# Substitutions in a minibinder against a bacterial DNA-binding ferritin-like protein

Target, a bacterial DNA-binding ferritin-like protein: MLTQETPKTSSPAASAPAAGANQVALALGKLLADTHALYLKTHGYHWNVRGPQFPALHHLFEEQYKSLWASLDEIAERIRALGALAPQGYASMANLTGVKDGDPHWSAQEMLRDLLSDHEQVCGTVKAAIQAAEAAGDAATVDLLNDRLAAHEKQAWMLRATLAPN

Starting binder, 65 residues: MTKKEKIIKKMKELQDSISYSLSMLLLYNIGFDDEELKKYFSKEEYEKMKKAYEEYMKEYEEKYG

Computed backbone of the complex, before any changes:
């Protein structure tokens, strides 16, 4: 290191929103992309799932993708309220998300395990966004994110219960 | 508490977030029968859930049967 840039030290109240609105918007952008990818995957599994559990899984995946779809506006419009543009477009979402596409050839059990893993991963994204919003003093975003966390935990529970062994 | 009792407790905690038809479908898929469900749900709740399930299965049969 040839030079050291000391982080600017200023009064906490005046100029150092540690995560700031920009950092909150970036965290929400990651969450938006994860949520969009999970919506697409769940919608696709709703079409493609097969086997004796089809009536239950067709219904479960439909309720789950509708819930995910409805949350997209809530997240994106919060990004806009913070003064940023929401990520949009297939390529932008794919570059931001850690959620993978899945596979229509997988069995019902593989689809369930895949979705469960995704909801757990997205819980992590939500928790990271909560940390950013708390650091910025952004109570409205924390409130939205607590609702998102509870929703993903509920969806994960339903998937886990559907996979439940004896 | 048994595994089935834990599932019922959790289902009731989440009831405002889960449609009646989906609740019934999941409970049947897990292995509950109607006599068990009548033990865990009030008569009124059971009848609402059963009606929603039957409407869903009718629509399902019309679409895919």
């Amino acid at each position: 290191m040839l030079t050291q840039e000391t982080p600017k030290t200023s009064s906490p109240a005046a100029s150092a929103p540690a995560a700031g609105a920009n950092q909150v918007a970036l965290a929400l952008g990651k969450l938006l992309a994860d949520t969009h990818a999970l919506y697409l995957k769940t919608h696709g599994y709703h079409w493609n799932v097969r086997g004796p559990q089809f009536p239950a899984l067709h219904h479960l995946f439909e309720e789950q993708y509708k819930s995910l779809w409805a949350s997209l506006d809530e997240i994106a419009e919060r990004i806009r309220a913070l003064g940023a543009l929401a990520p949009q477009g297939y390529a932008s979402m794919a570059n931001l998300t850690g959620v993978k596409d899945g596979d229509p050839h997988w069995s019902a059990q593989e689809m369930l395990r895949d979705l469960l893993s995704d909801h757990e991963q997205v819980c992590g994204t939500v928790k990271a966004a909560i940390q950013a919003a708390e650091a910025a003093g952004d109570a409205a975003t924390v409130d939205l994110l607590n609702d998102r966390l509870a929703a993903h935990e509920k969806q994960a529970w339903m998937l886990r219960a559907t996979l439940a062994p004896n | 508490m048994t595994k089935k009792e834990k599932i019922i407790k959790k289902m009731k905690e989440l009831q405002d977030s889960i449609s009646y038809s989906l609740s019934m479908l999941l409970l049947y898929n897990i292995g509950f029968d109607d006599e068990e469900l009548k033990k865990y749900f009030s008569k009124e709740e059971y009848e609402k859930m059963k009606k929603a399930y039957e409407e869903y299965m009718k629509e399902y049969e019309e679409k895919y049967g």

The site is mostly helical and comes from two stretches of the target. One runs from Q53 to E63 and presents F54, P55, A56, H58, H59 and L60. The other runs from K154 to the end of the chain and includes W157, M158 and A161.

Helix 1 of the starting binder lies along the target's K154 and W157. A short loop leads into helix 2, which meets the target's A56, H59 and L60, while helix 4 covers the target's F54, P55 and H58. All structures and outcomes here are computed, and none is confirmed by experiment.

Each round makes substitutions in the template, meaning the best design so far. Residues belong to the binder unless they are identified as the target's.

## The outer contacts of helices 1 and 4

Round 1 is K3→R/D16→K. Versus the template, this variant is probably an equally good binder. K3, near the start of helix 1, rests against the target's N166 and hydrogen-bonds to its backbone. R3 instead bonds to the backbone of target A161 and leans on target P165, which looks like an even trade. Position 16 has no lasting contact with the target with either charge. Neither substitution is kept.

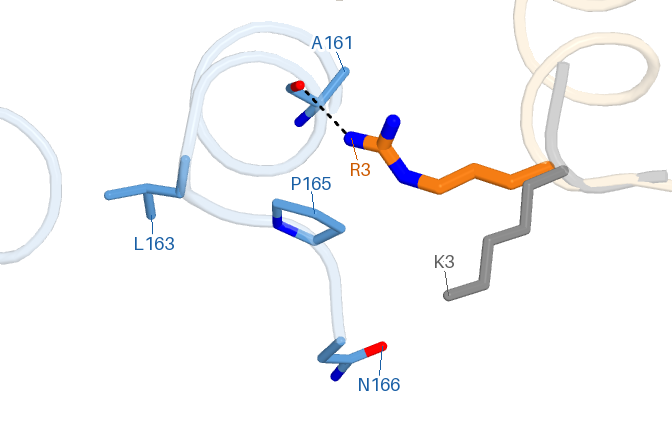
K3→R near target A161, L163, P165 and N166, with the old side chain in gray, the new one in orange and the target's residues in blue. Only one of the repeated predictions is pictured each time, with dashes for its possible hydrogen bonds; the discussion ignores those that don't recur across predictions.

Round 2 evaluates K3→R/M11→F, which is predicted neither to help nor to hurt binding. R3 makes the same move toward target A161 and P165. M11, further along helix 1, lies against the indole ring of target W157, and F11 does too. An aromatic ring seems to be tolerated in place of the flexible methionine, with no evident advantage in this pairing. The template is unchanged.

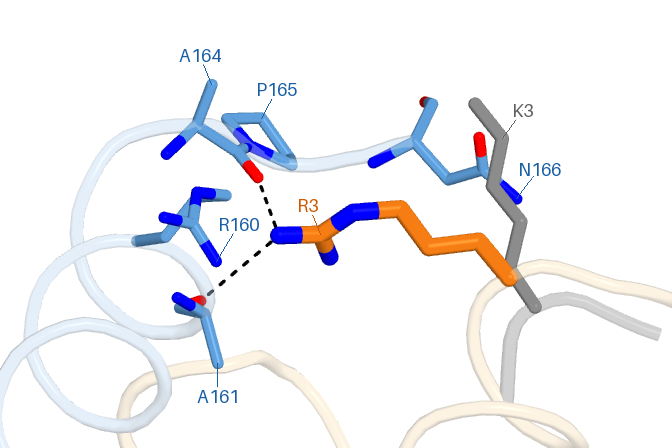
K3→R with target R160, A161, A164, P165 and N166.

Round 3 sets Y60→F against the template, and predicted binding is equivalent. Both rings sit against the target's F54 and P55 from helix 4. The two side chains differ only by a hydroxyl, so the ring probably provides what this nonpolar patch needs. Y60 stays in the template.

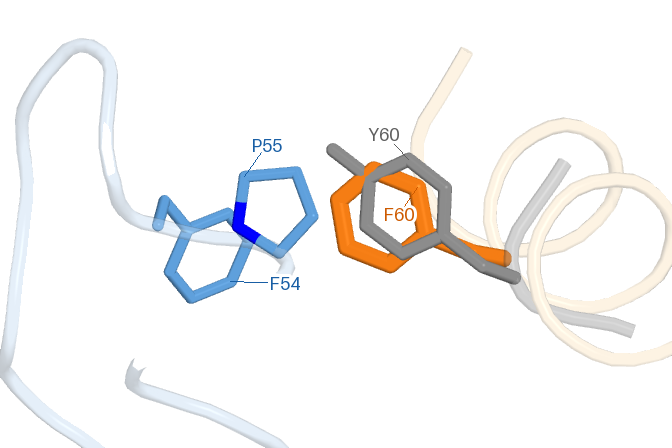
Y60→F beside target F54 and P55.

## Helix 1, helix 2 and the loop between them

In round 4, with S17→W/L22→S applied, binding is presumably reduced. In the template, S17 touches target K154, and L22 reaches from helix 2 to target H59, L60 and E63. The variant cannot be placed reliably on the target, so its contacts are unknown. Serine may leave the leucine's space unfilled, and tryptophan may crowd the end of helix 1, but the two effects cannot be separated. Both substitutions are dropped.

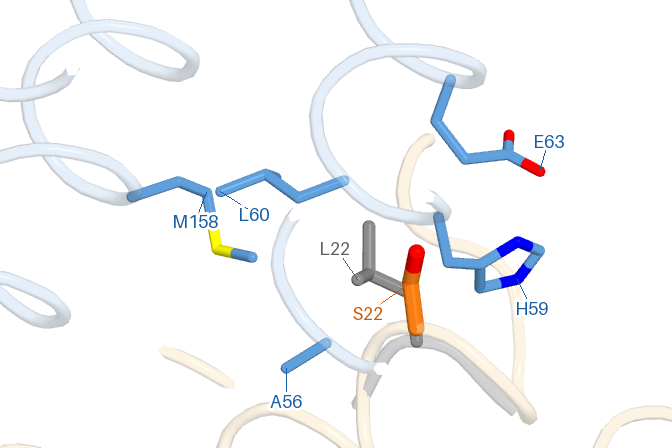
L22→S among target A56, H59, L60, E63 and M158.

In round 5, K3→I/I7→S appears detrimental to predicted binding. The template's K3 hydrogen-bonds to the backbone of target N166, and I7 lies against target W157. No dependable bound structure emerges for the variant. Isoleucine cannot make lysine's side-chain hydrogen bond, and serine offers an indole little nonpolar surface, so either could be responsible. The template stands.

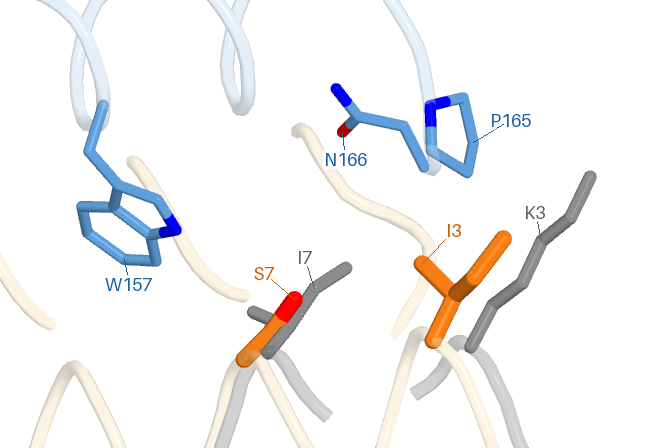
K3→I/I7→S with target W157, P165 and N166.

When round 6 puts L26→G/N29→F into helix 2, predicted affinity falls. L26 only grazes target L60, M158 and T162, while N29 touches and hydrogen-bonds to target Q53. How the variant sits is uncertain. Glycine removes the side chain and tends to destabilize a helix, and phenylalanine may be too large for position 29, but neither explanation is tested alone. The pair is set aside.

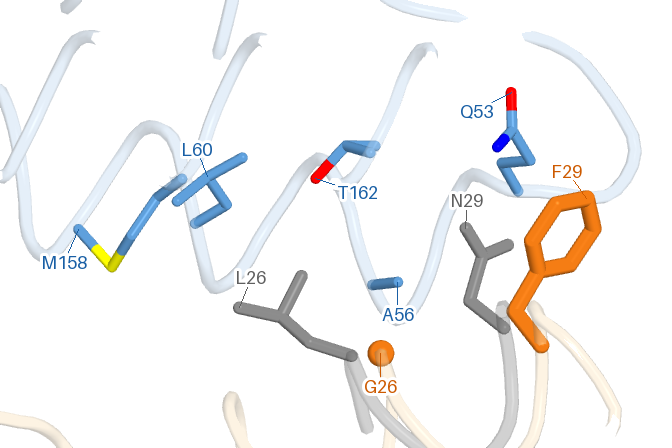
L26→G/N29→F laid onto the earlier design's pose, with target Q53, A56, L60, M158 and T162.

Round 7 is L22→V/L26→Q. Compared with the template, this variant is probably the weaker binder. Both leucines sit by the target's L60, with L22 making the fuller contact. The prediction does not settle on a binding arrangement for the variant. Valine shortens one side chain and glutamine makes the other polar, plausibly eroding the hydrophobic face of helix 2. Both leucines remain.

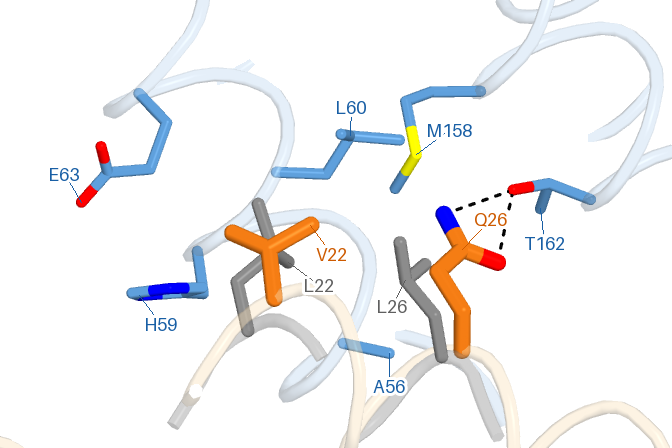
L22→V/L26→Q with target A56, H59, L60, E63, M158 and T162.

Round 8 evaluates L22→T, which hurts modelled binding. L22 fits against target H59, L60 and E63, whereas no trustworthy contacts can be assigned to T22. Here a change at position 22 is enough by itself to set the design back. Serine, valine and threonine are all shorter than leucine and less favorable in a helix, so lost reach or helix stability would fit all three variants. L22 is retained.

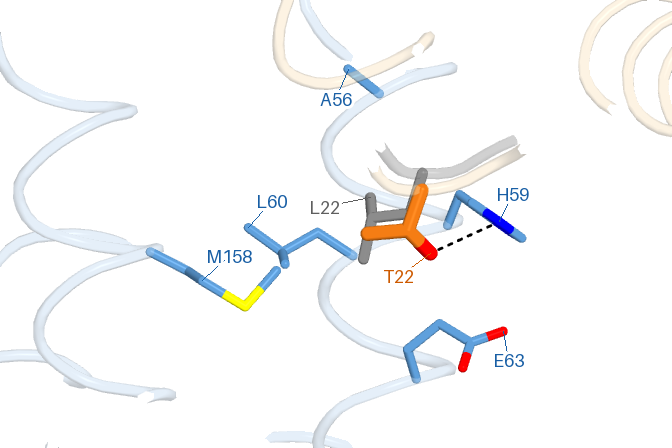
L22→T among target A56, H59, L60, E63 and M158.

Round 9 sets I18→W/S19→H against the template, and predicted binding is weaker. In the loop before helix 2, I18 rests on target M158 and S19 hydrogen-bonds to target E63. The variant's position on the target is unresolved. Both replacements are larger, and a loop this close to the target may lack room for one or both. Neither is carried forward.

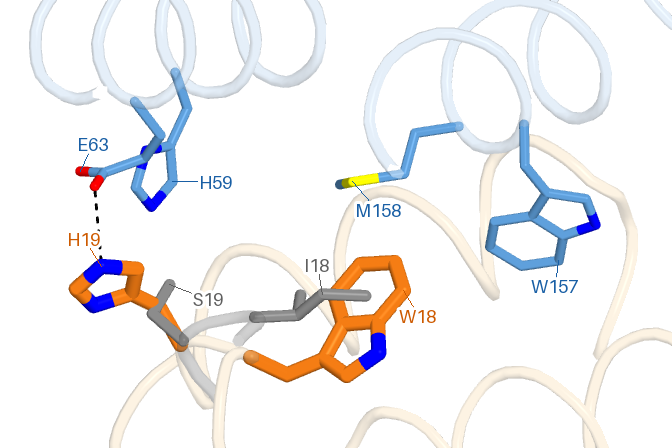
I18→W/S19→H with target H59, E63, W157 and M158.

In round 10, with N29→V applied, binding is presumably enhanced. The hydrogen bond from N29 to target Q53 goes, and V29 makes only glancing contact with target Q53, A56, T162 and P165. Elsewhere, L14 now reaches target M158, and S19 gains hydrogen bonds to target H59 and, through its own backbone, to target E63. K3 no longer rests against target N166, nor S17 against target K154.

Valine's light contacts do not explain the gain by themselves. A compact nonpolar side chain may let the binder settle more favorably, or cost less to take out of water than an amide. V29 enters the template.

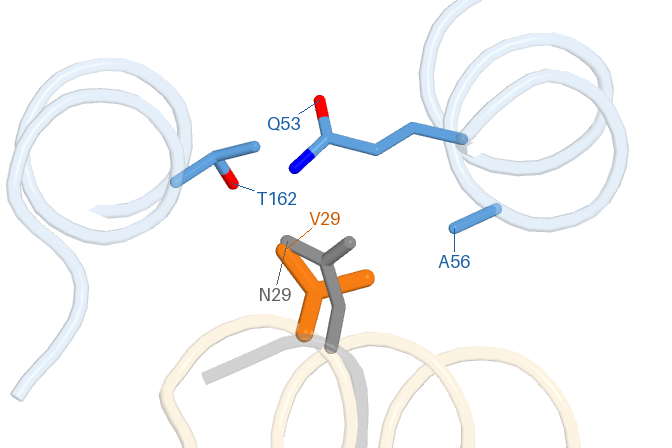
N29→V near target Q53, A56 and T162.

In round 11, L14→Y/Y60→F appears beneficial to predicted binding. L14 touches target K154, W157 and M158, and Y14 keeps the first two of these. F60 meets target F54 and P55 just as Y60 does. The S19 backbone bond to target E63 is lost, as is the contact of L26 with target M158, so the contacts give no obvious reason for the improvement.

A flat tyrosine ring may suit the neighboring indole and lysine chain. The neutral result for Y60→F in round 3 hints at position 14, but it comes from a different template, so the credit stays with the pair. Both substitutions are carried forward.

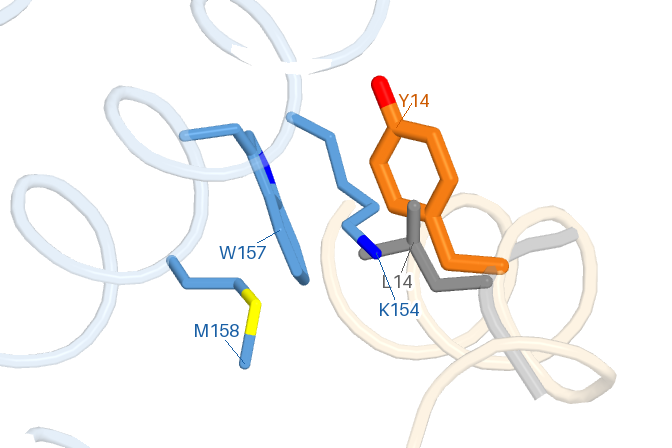
L14→Y beside target K154, W157 and M158.

When round 12 puts S17→T into the binder, predicted affinity holds. In the current template S17 hydrogen-bonds to target K154, and T17 does the same. Either hydroxyl can accept a bond from lysine, and the extra methyl group seems to make little difference. S17 stays.

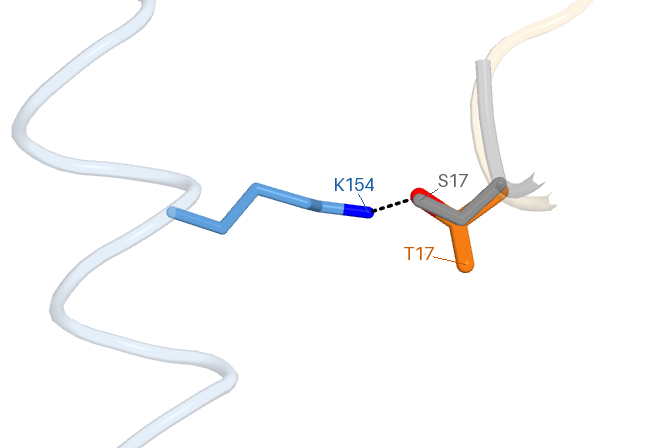
S17→T beside target K154.

## Helix 4 and the patch around target P55

Round 13 is S21→Q/F60→M. Versus the template, this variant is probably the weaker binder. S21 in helix 2 hydrogen-bonds to target H59, whereas Q21 simply lies against it. M60 leaves the phenylalanine's partners, target F54 and P55, for target H58. The backbone of S17 gains a bond to target K154, but S19 loses its bond to target E63. The cost could come from the lost polar contacts, the missing ring or both. The template is unchanged.

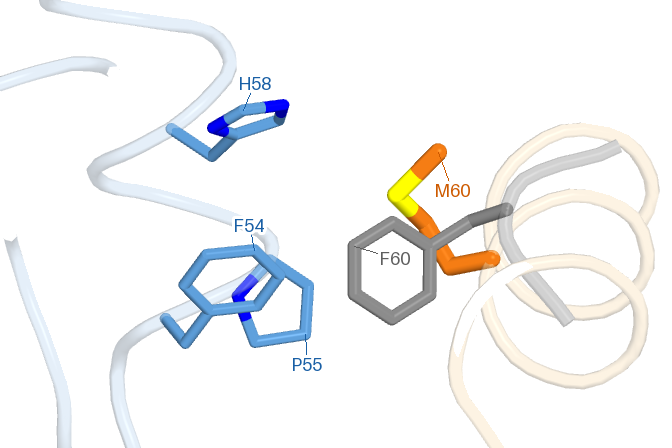
F60→M with target F54, P55 and H58.

Round 14 evaluates Y56→Q/F60→L, which hurts modelled binding severely. Y56 lies against target P55 and H59 and hydrogen-bonds to the proline's backbone, while Q56 only brushes the histidine. L60 keeps contact with target P55 but not with target F54. Although L25 picks up target P55, Y64 loses both its packing and its hydrogen bond with target H58, and S19 loses its bond to target E63. Removing the two rings together seems to loosen helix 4 beyond the substituted positions. The pair is discarded.

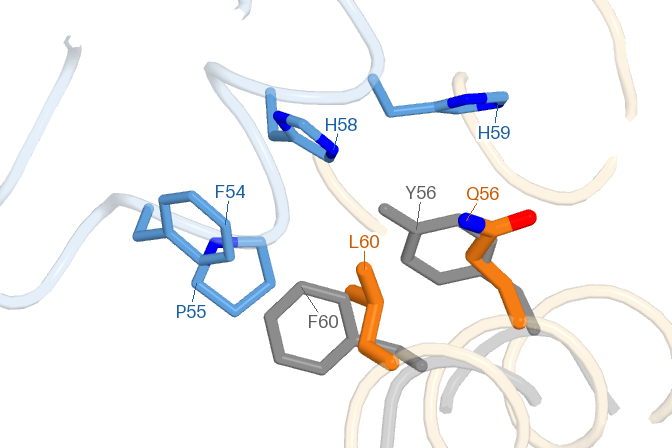
Y56→Q/F60→L with target F54, P55, H58 and H59.

Round 15 sets K3→M/Y56→R against the template, and predicted binding is far weaker. K3 has only slight contact with target A164 and P165, and M3 has none that persists. R56 touches and hydrogen-bonds to target H59 and forms a salt bridge with target E62, but gives up the tyrosine's packing and backbone bond at target P55.

The new salt bridge does not rescue the variant. Both replacements of Y56 lose their hold on the target's proline, which suggests that this contact matters, though each comes with a second substitution. The template stands.

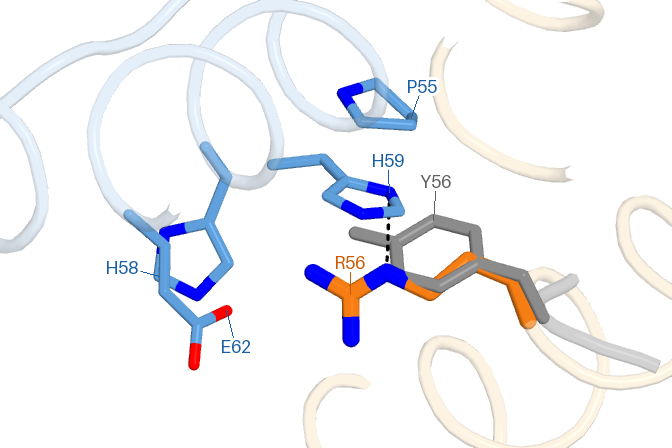
Y56→R with target P55, H58, H59 and E62.

## Helix 1 and the end of the target chain

In round 16, with I7→W/Y14→W applied, binding is expected to be greatly reduced. In the template, I7 just skims target W157, and Y14 lies against target K154 and W157. The variant has no reliable placement from which to read contacts. Two bulky indoles on the same helix face may overcrowd the target's tryptophan, though one might be enough to cause the loss. Neither is kept.

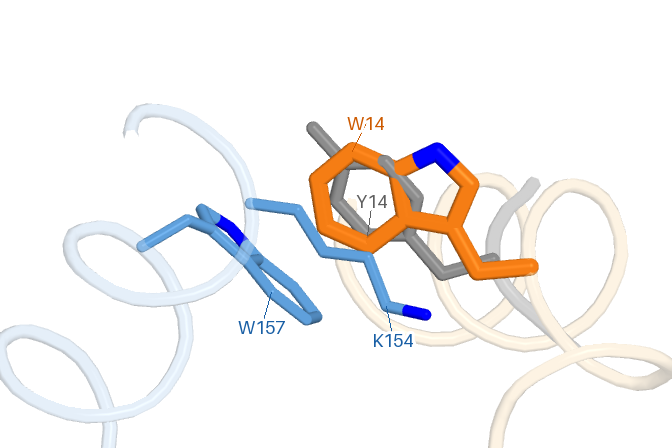
Y14→W beside target K154 and W157.

In round 17, K3→R/F41→Y appears beneficial to predicted binding. R3 settles against target A164 and P165, which K3 hardly reaches. Position 41, in a loop, makes no lasting target contact as either residue. Elsewhere, I7 closes onto target W157, S17 packs against target K154, and the S19 backbone bond to target E63 returns.

The longer arginine may help seat helix 1. However, the variants carrying it in rounds 1 and 2 show no gain, so the newer template or an indirect effect of Y41 may matter. Both substitutions are kept.

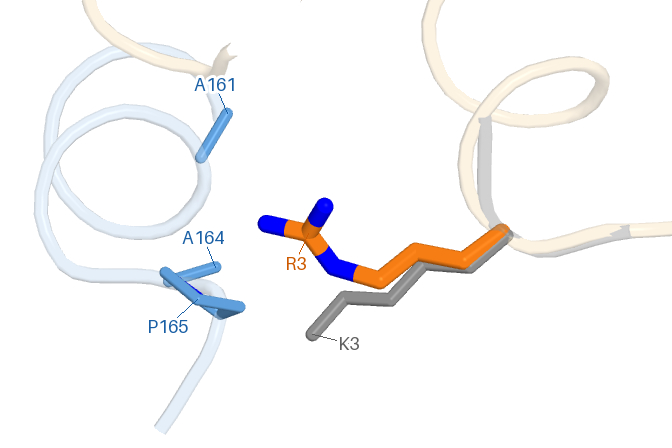
K3→R with target A161, A164 and P165.

## The whole interface

The best design carries K3→R/L14→Y/N29→V/F41→Y/Y60→F. It is predicted to bind far better than the starting design, and its interface is modelled with confidence.

Final binder: MTRKEKIIKKMKEYQDSISYSLSMLLLYVIGFDDEELKKYYSKEEYEKMKKAYEEYMKEFEEKYG

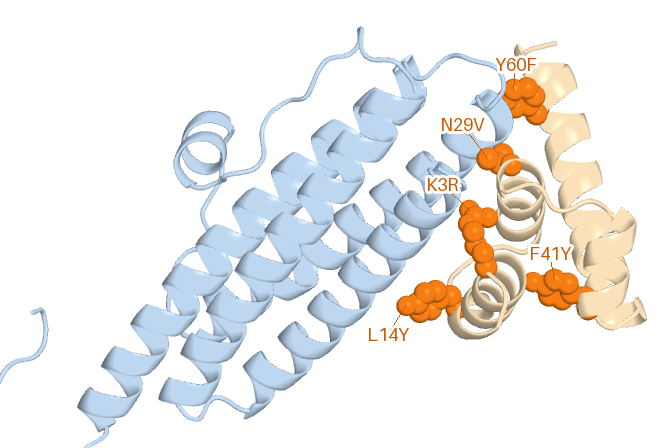
The final complex, with the target in pale blue, the binder in pale orange and the side chains that differ from the start as orange spheres.

The predictions favor a hydrophobic face on helix 2. The clearest requirement is leucine at position 22, against target H59, L60 and E63, with L25, L26 and I30 extending that surface. At position 29, by target Q53, a compact valine is preferred to asparagine despite the lost hydrogen bond.

On helix 1, the favored arrangement surrounds target W157 with I7, K10, M11 and Y14, while R3 reaches the end of the target chain. On helix 4, it places the aromatic Y56, F60 and Y64 over target F54, P55, H58 and H59. Position 60 can do without a hydroxyl, whereas both tyrosines make hydrogen bonds. Around the loop, I18 covers target M158, and small hydroxyl side chains at 17, 19 and 21 bond to target K154, E63 and H59, respectively.

The predictions argue against shortening L22. On the less certain evidence of paired substitutions, they also disfavor removing the rings at 56 and 60, putting glycine or glutamine at 26, enlarging the residues from 17 to 19, and crowding target W157 with tryptophans.